# Substitutions in a nanobody against a bacterial monooxygenase

The target was a protein from Gammaproteobacteria annotated as an antibiotic biosynthesis monooxygenase, or possibly one domain of it.

Target sequence: MFIVTVVFEIKPEKLQNFMTEMLLQADNSLLLEPDCHQFDVCQETDEPNRVFLYEVYSNEPAFQVHLASEHFATFSAHTHEWINEKTVNTWLRS

The binder was a nanobody (VHH) of 113 residues.

Starting design: DVQLVESGGGLVQPGGSLRLSCAASESTLSNYPMAWYRQGPGEQRELVAVIYRIGPLKYADSVKGRFTISRDNAKNMVYLLMSNLRPEDTAVYYCNRGARSPWGQGTQVTVSS

Backbone model:
């Protein structure tokens, strides 16, 4: 399994809008990408504008399919102005 | 784990209506997106209708204006109301919340004169 983790720092005044778009994107990945097996959206307990994603794909090509998807492009276009920082890491699950 | 059970399929004439039901084993359906899919003979499973956790309903172009997805959280049910059915709507229909849930047996819909 190919694991992707993302940490966002979101502008506090845009957090509600971001969470709406983020949950819609997570839902679309789970429903439209057969090789997306898990897509968790989390907020840090004491810092709700820090948003953590835990994503599971069959392999790295499946993650590339996600990045090329129309729903990912829509998410990116709607949210890029709301993001102060984004950190992406990739992992192989043994 | 959530188990999903489809029902309400049957034989119907062209132009007819059916309501499909999806029963969940747990009371937290509102915490998940839900969708109806269908698979015709020798075809791949295709998305038909979506009800998101938050946001608009979505339909495949081939069923827009004829099918309506809905949810009853109190009964832990998701529905697909199918109207003006056509022979090309013949398929096994499945509900699911994506790759996190196993597929059920589905419910057969047959539209034939």
């Amino acid at each position: 399994m190919f694991i992707v983790t993302v940490v966002f720092e979101i502008k506090p005044e845009k957090l509600q809008n971001f969470m709406t778009e983020m949950l819609l994107q997570a839902d679309n990945s789970l429903l439209l990408e057969p090789d997306c097996h898990q897509f968790d959206v989390c907020q840090e307990t004491d810092e709700p504008n820090r948003v953590f994603l835990y994503e599971v794909y069959s392999n790295e090509p499946a993650f590339q399919v996600h990045l090329a998807s129309e729903h990912f492009a829509t998410f990116s276009a709607h949210t890029h102005e709301w993001i102060n920082e984004k950190t992406v890491n990739t992992w192989l699950r043994s | 784990d959530v188990q999903l059970v489809e029902s309400g399929g049957g034989l119907v004439q062209p132009g007819g209506s059916l309501r499909l039901s999806c029963a969940a084993s747990e009371s937290t359906l509102s915490n998940y997106p839900m969708a109806w899919y269908r698979q015709g003979p020798g075809e791949q499973r295709e998305l038909v209708a979506v009800i998101y956790r938050i946001g608009p309903l979505k339909y495949a172009d081939s069923v827009k204006g004829r099918f309506t997805i809905s949810r009853d959280n109190a009964k832990n049910m998701v529905y697909l109301l199918m109207s003006n059915l056509r022979p090309e709507d013949t398929a096994v229909y499945y509900c699911n919340r994506g790759a996190r849930s196993p597929w059920g047996q589905g419910t057969q819909v047959t539209v034939s004169s």

The site on the target comprised a helical stretch (T20, L23, L24, A26, D27, N28 and L30 to L32), the following loop (E33, P34 and C36) and the strand residues H37 and F39. Numbering runs sequentially along each chain and follows no antibody scheme.

All structures here, and every gain or loss in binding, were computed rather than measured. Each trial made one substitution in the best design so far, beginning with the starting design.

## Trial 1: Y52V

In the Y52V variant, the predicted bond with the target was weaker than in the starting design. The binder's Y52, in CDR2, had lain against the target's L24, D27, N28 and L31 and made a hydrogen bond to N28. Valine is much shorter and has no polar group, so it probably could do neither job. The variant could not be placed reliably on the target, and the tyrosine stayed.

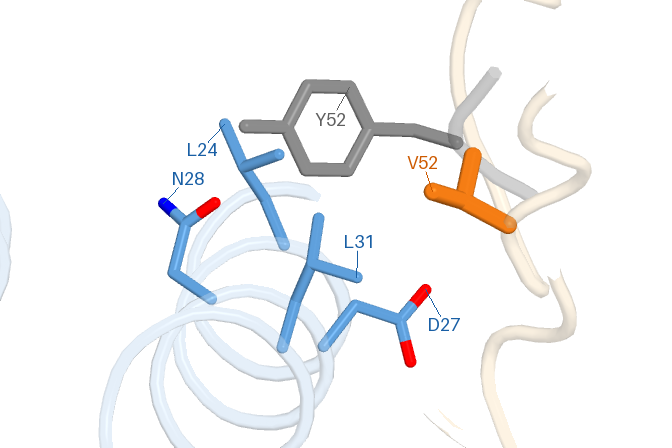
Y52V beside the target's L24, D27, N28 and L31, with the old side chain in gray, the new one in orange and target residues in blue. These views use one predicted model apiece and draw its polar contacts as dashes; the text follows the consensus of the predictions, so the two can differ.

## Trial 2: Y52F

With Y52F, the modelled complex seemed more loosely bound, and its arrangement was uncertain. Phenylalanine keeps tyrosine's ring and lacks only the hydroxyl. This suggested that a ring alone was not enough, and that the hydrogen bond to the target's N28 mattered. The substitution was dropped.

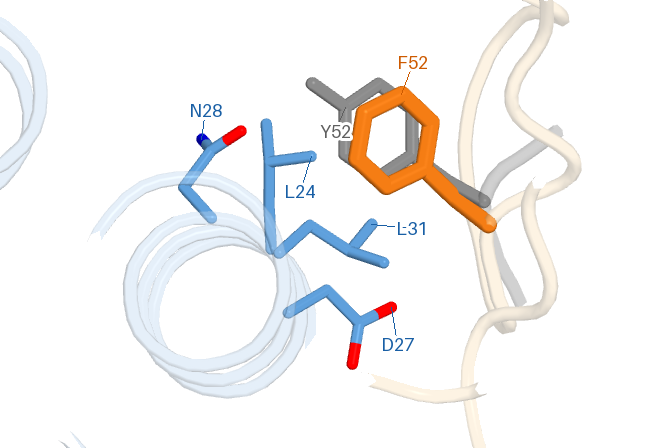
Y52F with the target's L24, D27, N28 and L31.

## Trial 3: Y52P

The prediction for Y52P was impaired binding. Proline offers neither tyrosine's reach along the target helix nor a hydrogen-bonding side chain, and it restricts the backbone, which may have distorted CDR2. No dependable binding geometry emerged, and the starting design stood.

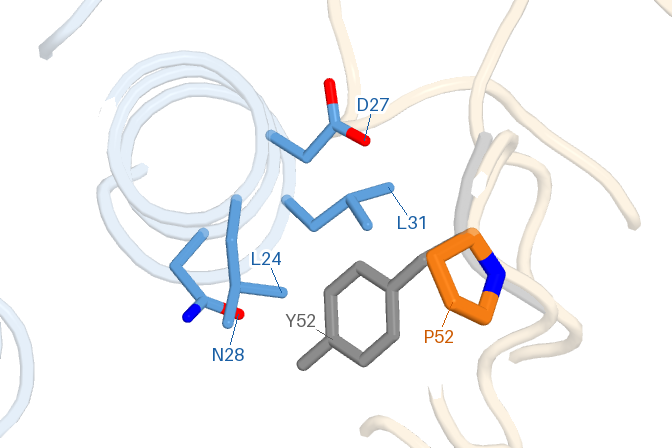
Y52P laid onto the earlier design's pose, near the target's L24, D27, N28 and L31.

## Trial 4: R53F

Relative to the starting design, R53F made the nanobody a poorer predicted binder. R53, in CDR2, had touched the target's L23 and D27, engaging D27 through both a salt bridge and a backbone hydrogen bond. Phenylalanine might suit a leucine neighbor, but it cannot pair with a carboxylate, a likely reason for the loss. Its position on the target was unresolved, and arginine was retained.

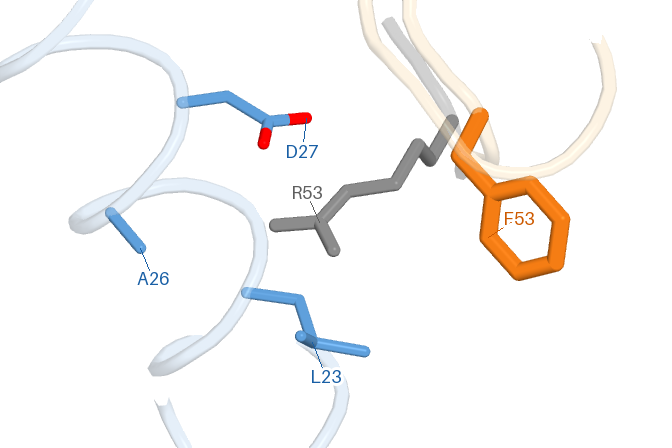
R53F laid onto the earlier design's pose, near the target's L23, A26 and D27.

## Trial 5: P33L

The P33L variant was computed to be a better binder than the starting design. In CDR1, the binder's proline had rested against the target's D27 and L31, and leucine touched the same residues. Its larger, more flexible hydrocarbon side chain may have fitted L31 more closely.

Contacts also shifted elsewhere. The binder's R100 gained hydrogen bonds to the backbone of the target's L30 and C36, while framework Y37 lost its bond to the backbone of L31. The benefit may therefore have been partly indirect. P33L was carried forward.

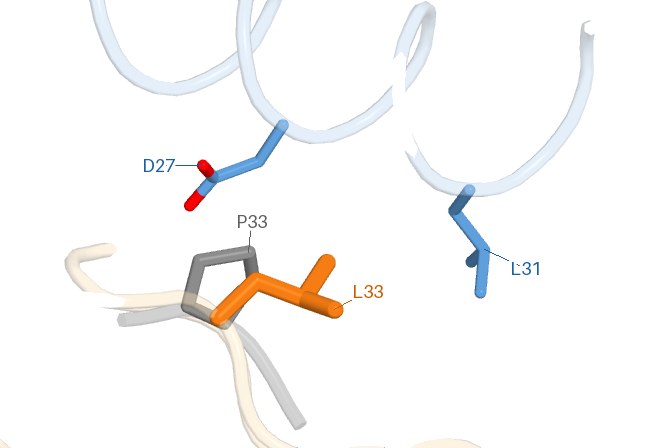
P33L with the target's D27 and L31.

## Trial 6: R53K

In the R53K variant, the predicted bond with the target was far weaker than in the best design so far. The binder's R53 had still held the target's D27 by close contact, a backbone hydrogen bond and a salt bridge, whereas the lysine variant had no trustworthy placement. Positive charge alone was apparently insufficient. Arginine reaches farther, and its flat guanidinium group can meet a carboxylate in a way that lysine's amine cannot. R53 stayed.

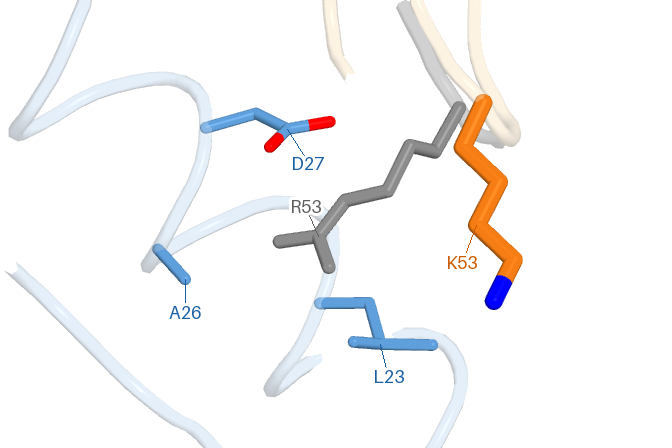
R53K laid onto the earlier design's pose, near the target's L23, A26 and D27.

## Trial 7: R53E

With R53E, the modelled complex seemed much more loosely bound. Glutamate replaced the salt-bridge partner of the target's D27 with a like charge, which would be expected to repel it. The computation gave no reliable pose in which to check this, and the substitution was discarded.

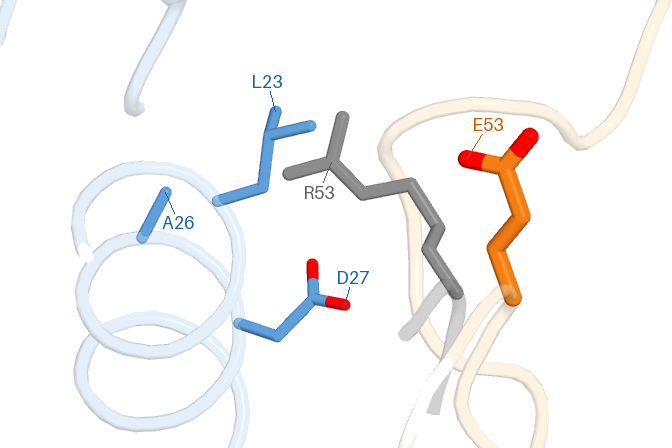
R53E laid onto the earlier design's pose, near the target's L23, A26 and D27.

## Trial 8: V50W

The prediction for V50W was severely impaired binding. The binder's V50, in CDR2, had made a nonpolar contact with the target's L31, which L33 and Y52 of the binder also touched. Tryptophan was probably too bulky for this shared space, although the complex was too uncertain to show a clash. Valine was kept.

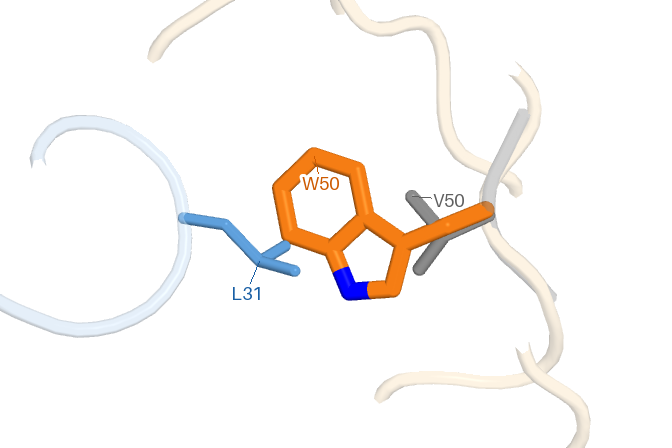
V50W laid onto the earlier design's pose, near the target's L31.

## Trial 9: Y52V

Relative to the best design so far, which now carried L33, Y52V made the nanobody a much poorer predicted binder. Tyrosine had again spanned the target's L24, D27, N28 and L31, and the valine variant again found no convincing fit. The leucine in CDR1 evidently did not compensate for losing the ring and its bond to N28, so Y52 remained.

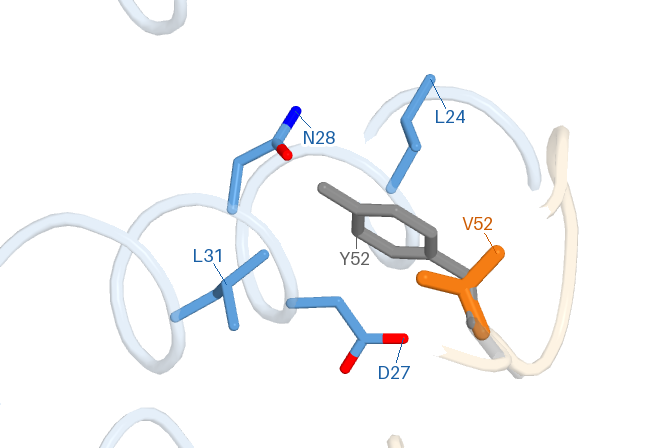
Y52V laid onto the earlier design's pose, near the target's L24, D27, N28 and L31.

## Trial 10: Y52L

The Y52L variant was computed to be a far worse binder than the best design so far. Leucine is longer than valine and chemically suited to the target's L24 and L31, but it cannot replace tyrosine's hydrogen bond to N28. Like phenylalanine, it left the pose in doubt, suggesting that hydrophobicity met only part of this position's needs. It was not adopted.

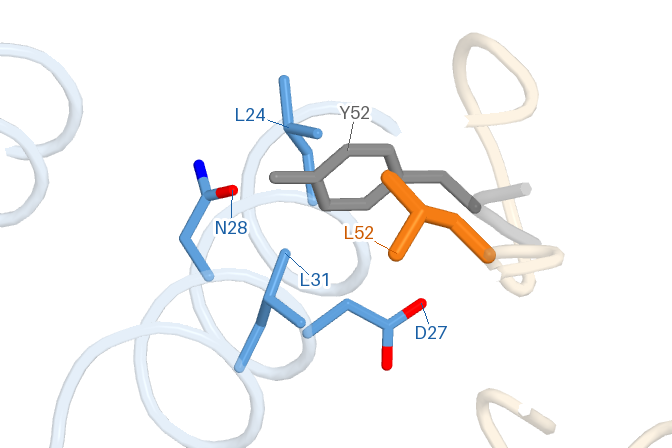
Y52L with the target's L24, D27, N28 and L31.

## Trial 11: R100K

In the R100K variant, the predicted bond with the target was far stronger than in the best design so far. The binder's R100, in CDR3, had leaned on the target's L30 and hydrogen-bonded to the backbone of L30 and C36. Lysine preserved these contacts and added a bond to the backbone of the target's E33.

Backbone carbonyls at the end of a helix often lack hydrogen-bond partners. Lysine's compact ammonium group can donate in several directions, and it plausibly fitted among these oxygens better than a flat guanidinium. R100K was carried forward.

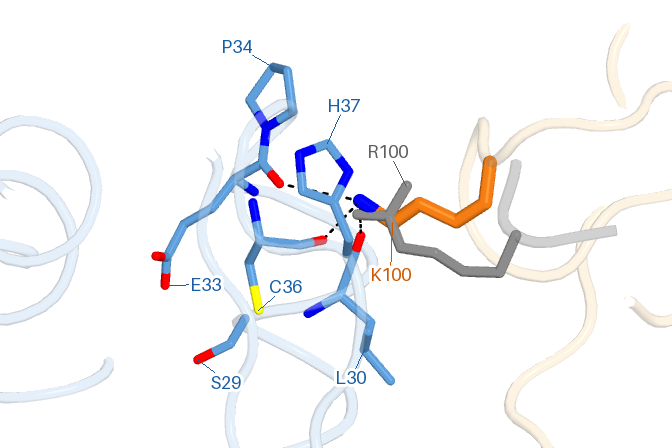
R100K with the target's S29, L30, E33, P34, C36 and H37.

## Trial 12: M34I

With M34I, the modelled complex seemed more tightly bound. Neither methionine nor isoleucine at this CDR1 position made a steady contact with the target, and the binder's I54 lost its contact with the target's L23, so the contacts did not explain the gain. This position usually faces the nanobody core, where a branched side chain might steady CDR1. M34I was retained.

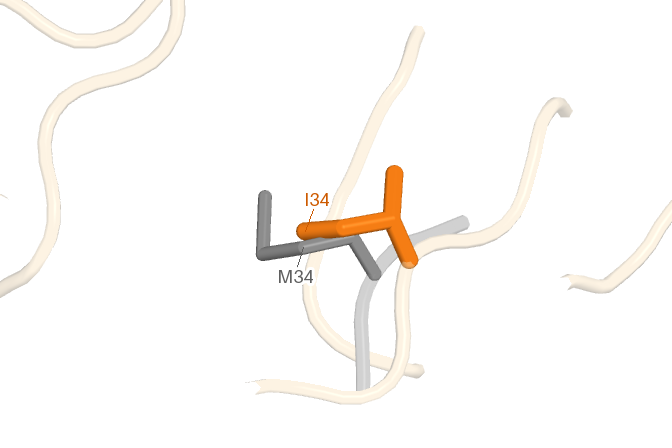
M34I, with no target residue close enough to be drawn.

## Trial 13: K100R

The prediction for K100R was greatly impaired binding. In the best design so far, the binder's K100 had hydrogen-bonded to the backbone of the target's E33, P34 and C36. Arginine still touched L30 but exchanged those bonds for one to the backbone of H37. This reversal supported the inference that the loop suited lysine's shape, since the charge was unchanged. K100 stayed.

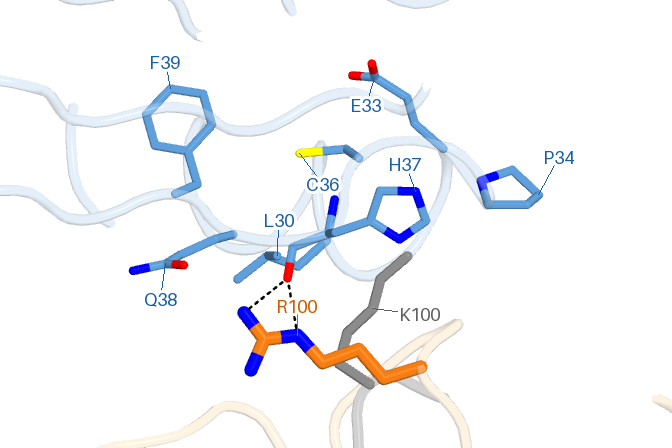
K100R with the target's L30, E33, P34, C36, H37, Q38 and F39.

## Trial 14: Y52R

Relative to the best design so far, Y52R made the nanobody a much poorer predicted binder, with no well-defined pose. Arginine can donate hydrogen bonds, and the target's acidic D27 was nearby. However, a flexible, charged chain was probably a poor replacement for a rigid ring lying against the target's L24 and L31. Tyrosine was kept.

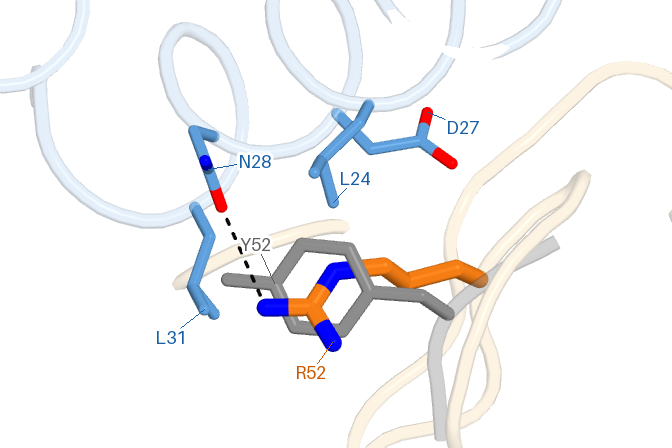
Y52R with the target's L24, D27, N28 and L31.

## Trial 15: Y52E

The Y52E variant was computed to be a far worse binder than the best design so far, and its placement was unreliable. Glutamate could in principle accept a hydrogen bond from the target's N28, but it removed the ring and brought negative charge toward D27 and the leucines. Y52 remained, apparently because it combined a broad nonpolar face with a polar tip.

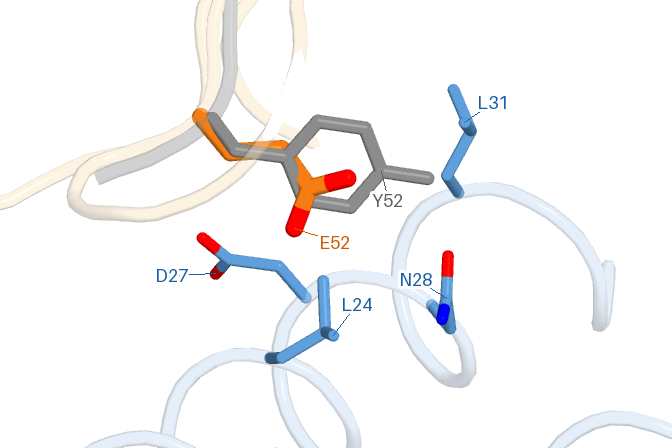
Y52E laid onto the earlier design's pose, near the target's L24, D27, N28 and L31.

## Trial 16: P56K

In the P56K variant, the predicted bond with the target was stronger than in the best design so far. Proline at this CDR2 position had only grazed the target's L24, and lysine did the same. The difference appeared at the binder's I54, which gained contacts with the target's L23 and L24. Removing proline's backbone constraint may have let the loop settle against these leucines. P56K was carried forward.

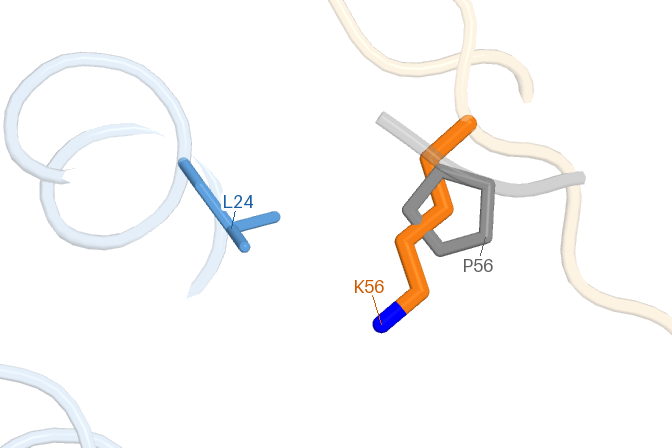
P56K with the target's L24.

## Trial 17: R53Y

With R53Y, the modelled complex seemed much more loosely bound. Tyrosine kept the backbone hydrogen bond to the target's D27 and touched L23, while the binder's Y52 regained a lapsed contact with L31. However, arginine's salt bridge and close packing with D27 were gone, and the new nonpolar contacts apparently could not make up for them. R53 was retained.

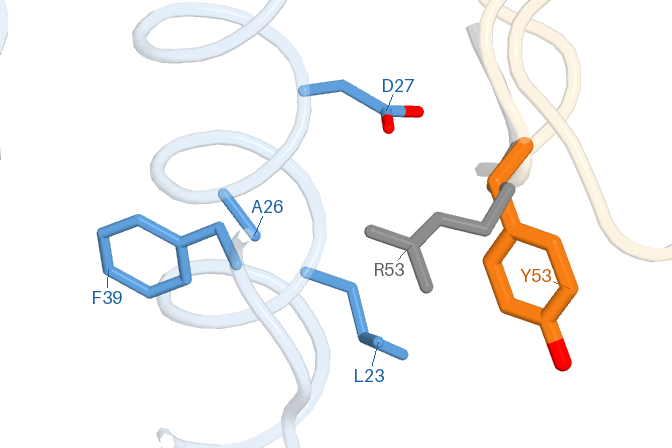
R53Y with the target's L23, A26, D27 and F39.

## The best design and what the target wanted

The best design overall came from trial 16 and combined P33L, M34I, P56K and R100K. It was predicted to bind far better than the starting design, and its interface was modelled with confidence.

Final design: DVQLVESGGGLVQPGGSLRLSCAASESTLSNYLIAWYRQGPGEQRELVAVIYRIGKLKYADSVKGRFTISRDNAKNMVYLLMSNLRPEDTAVYYCNRGAKSPWGQGTQVTVSS

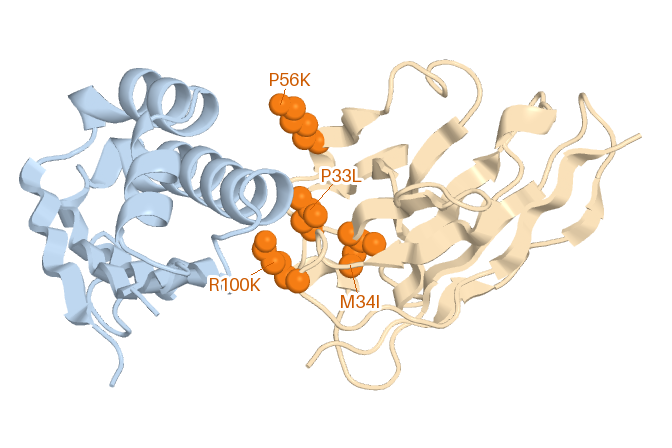
The whole final complex, with the target in pale blue, the binder in pale orange and the side chains that differ from the start as orange spheres.

The predictions favored three specific side chains on the binder. Tyrosine at 52 lay across the target's L24, D27 and N28 and hydrogen-bonded to N28. Arginine at 53 formed the salt bridge with D27. Lysine at 100 bonded to the backbone of the target's L30, E33, P34 and C36 while resting against L30 and H37.

Around these, the favored design covered the target's leucines with aliphatic side chains: the binder's L33, framework L47 and V50 met L31, and I54 met L23 and L24. Isoleucine at binder position 34 and lysine at 56 also helped, probably indirectly.

The predictions argued against tryptophan's bulk at 50, losing either the ring or the hydroxyl at 52, and aromatic or acidic residues at 53. They also argued against treating the two basic residues as interchangeable: the target's aspartate favored arginine, whereas its loop backbone favored lysine.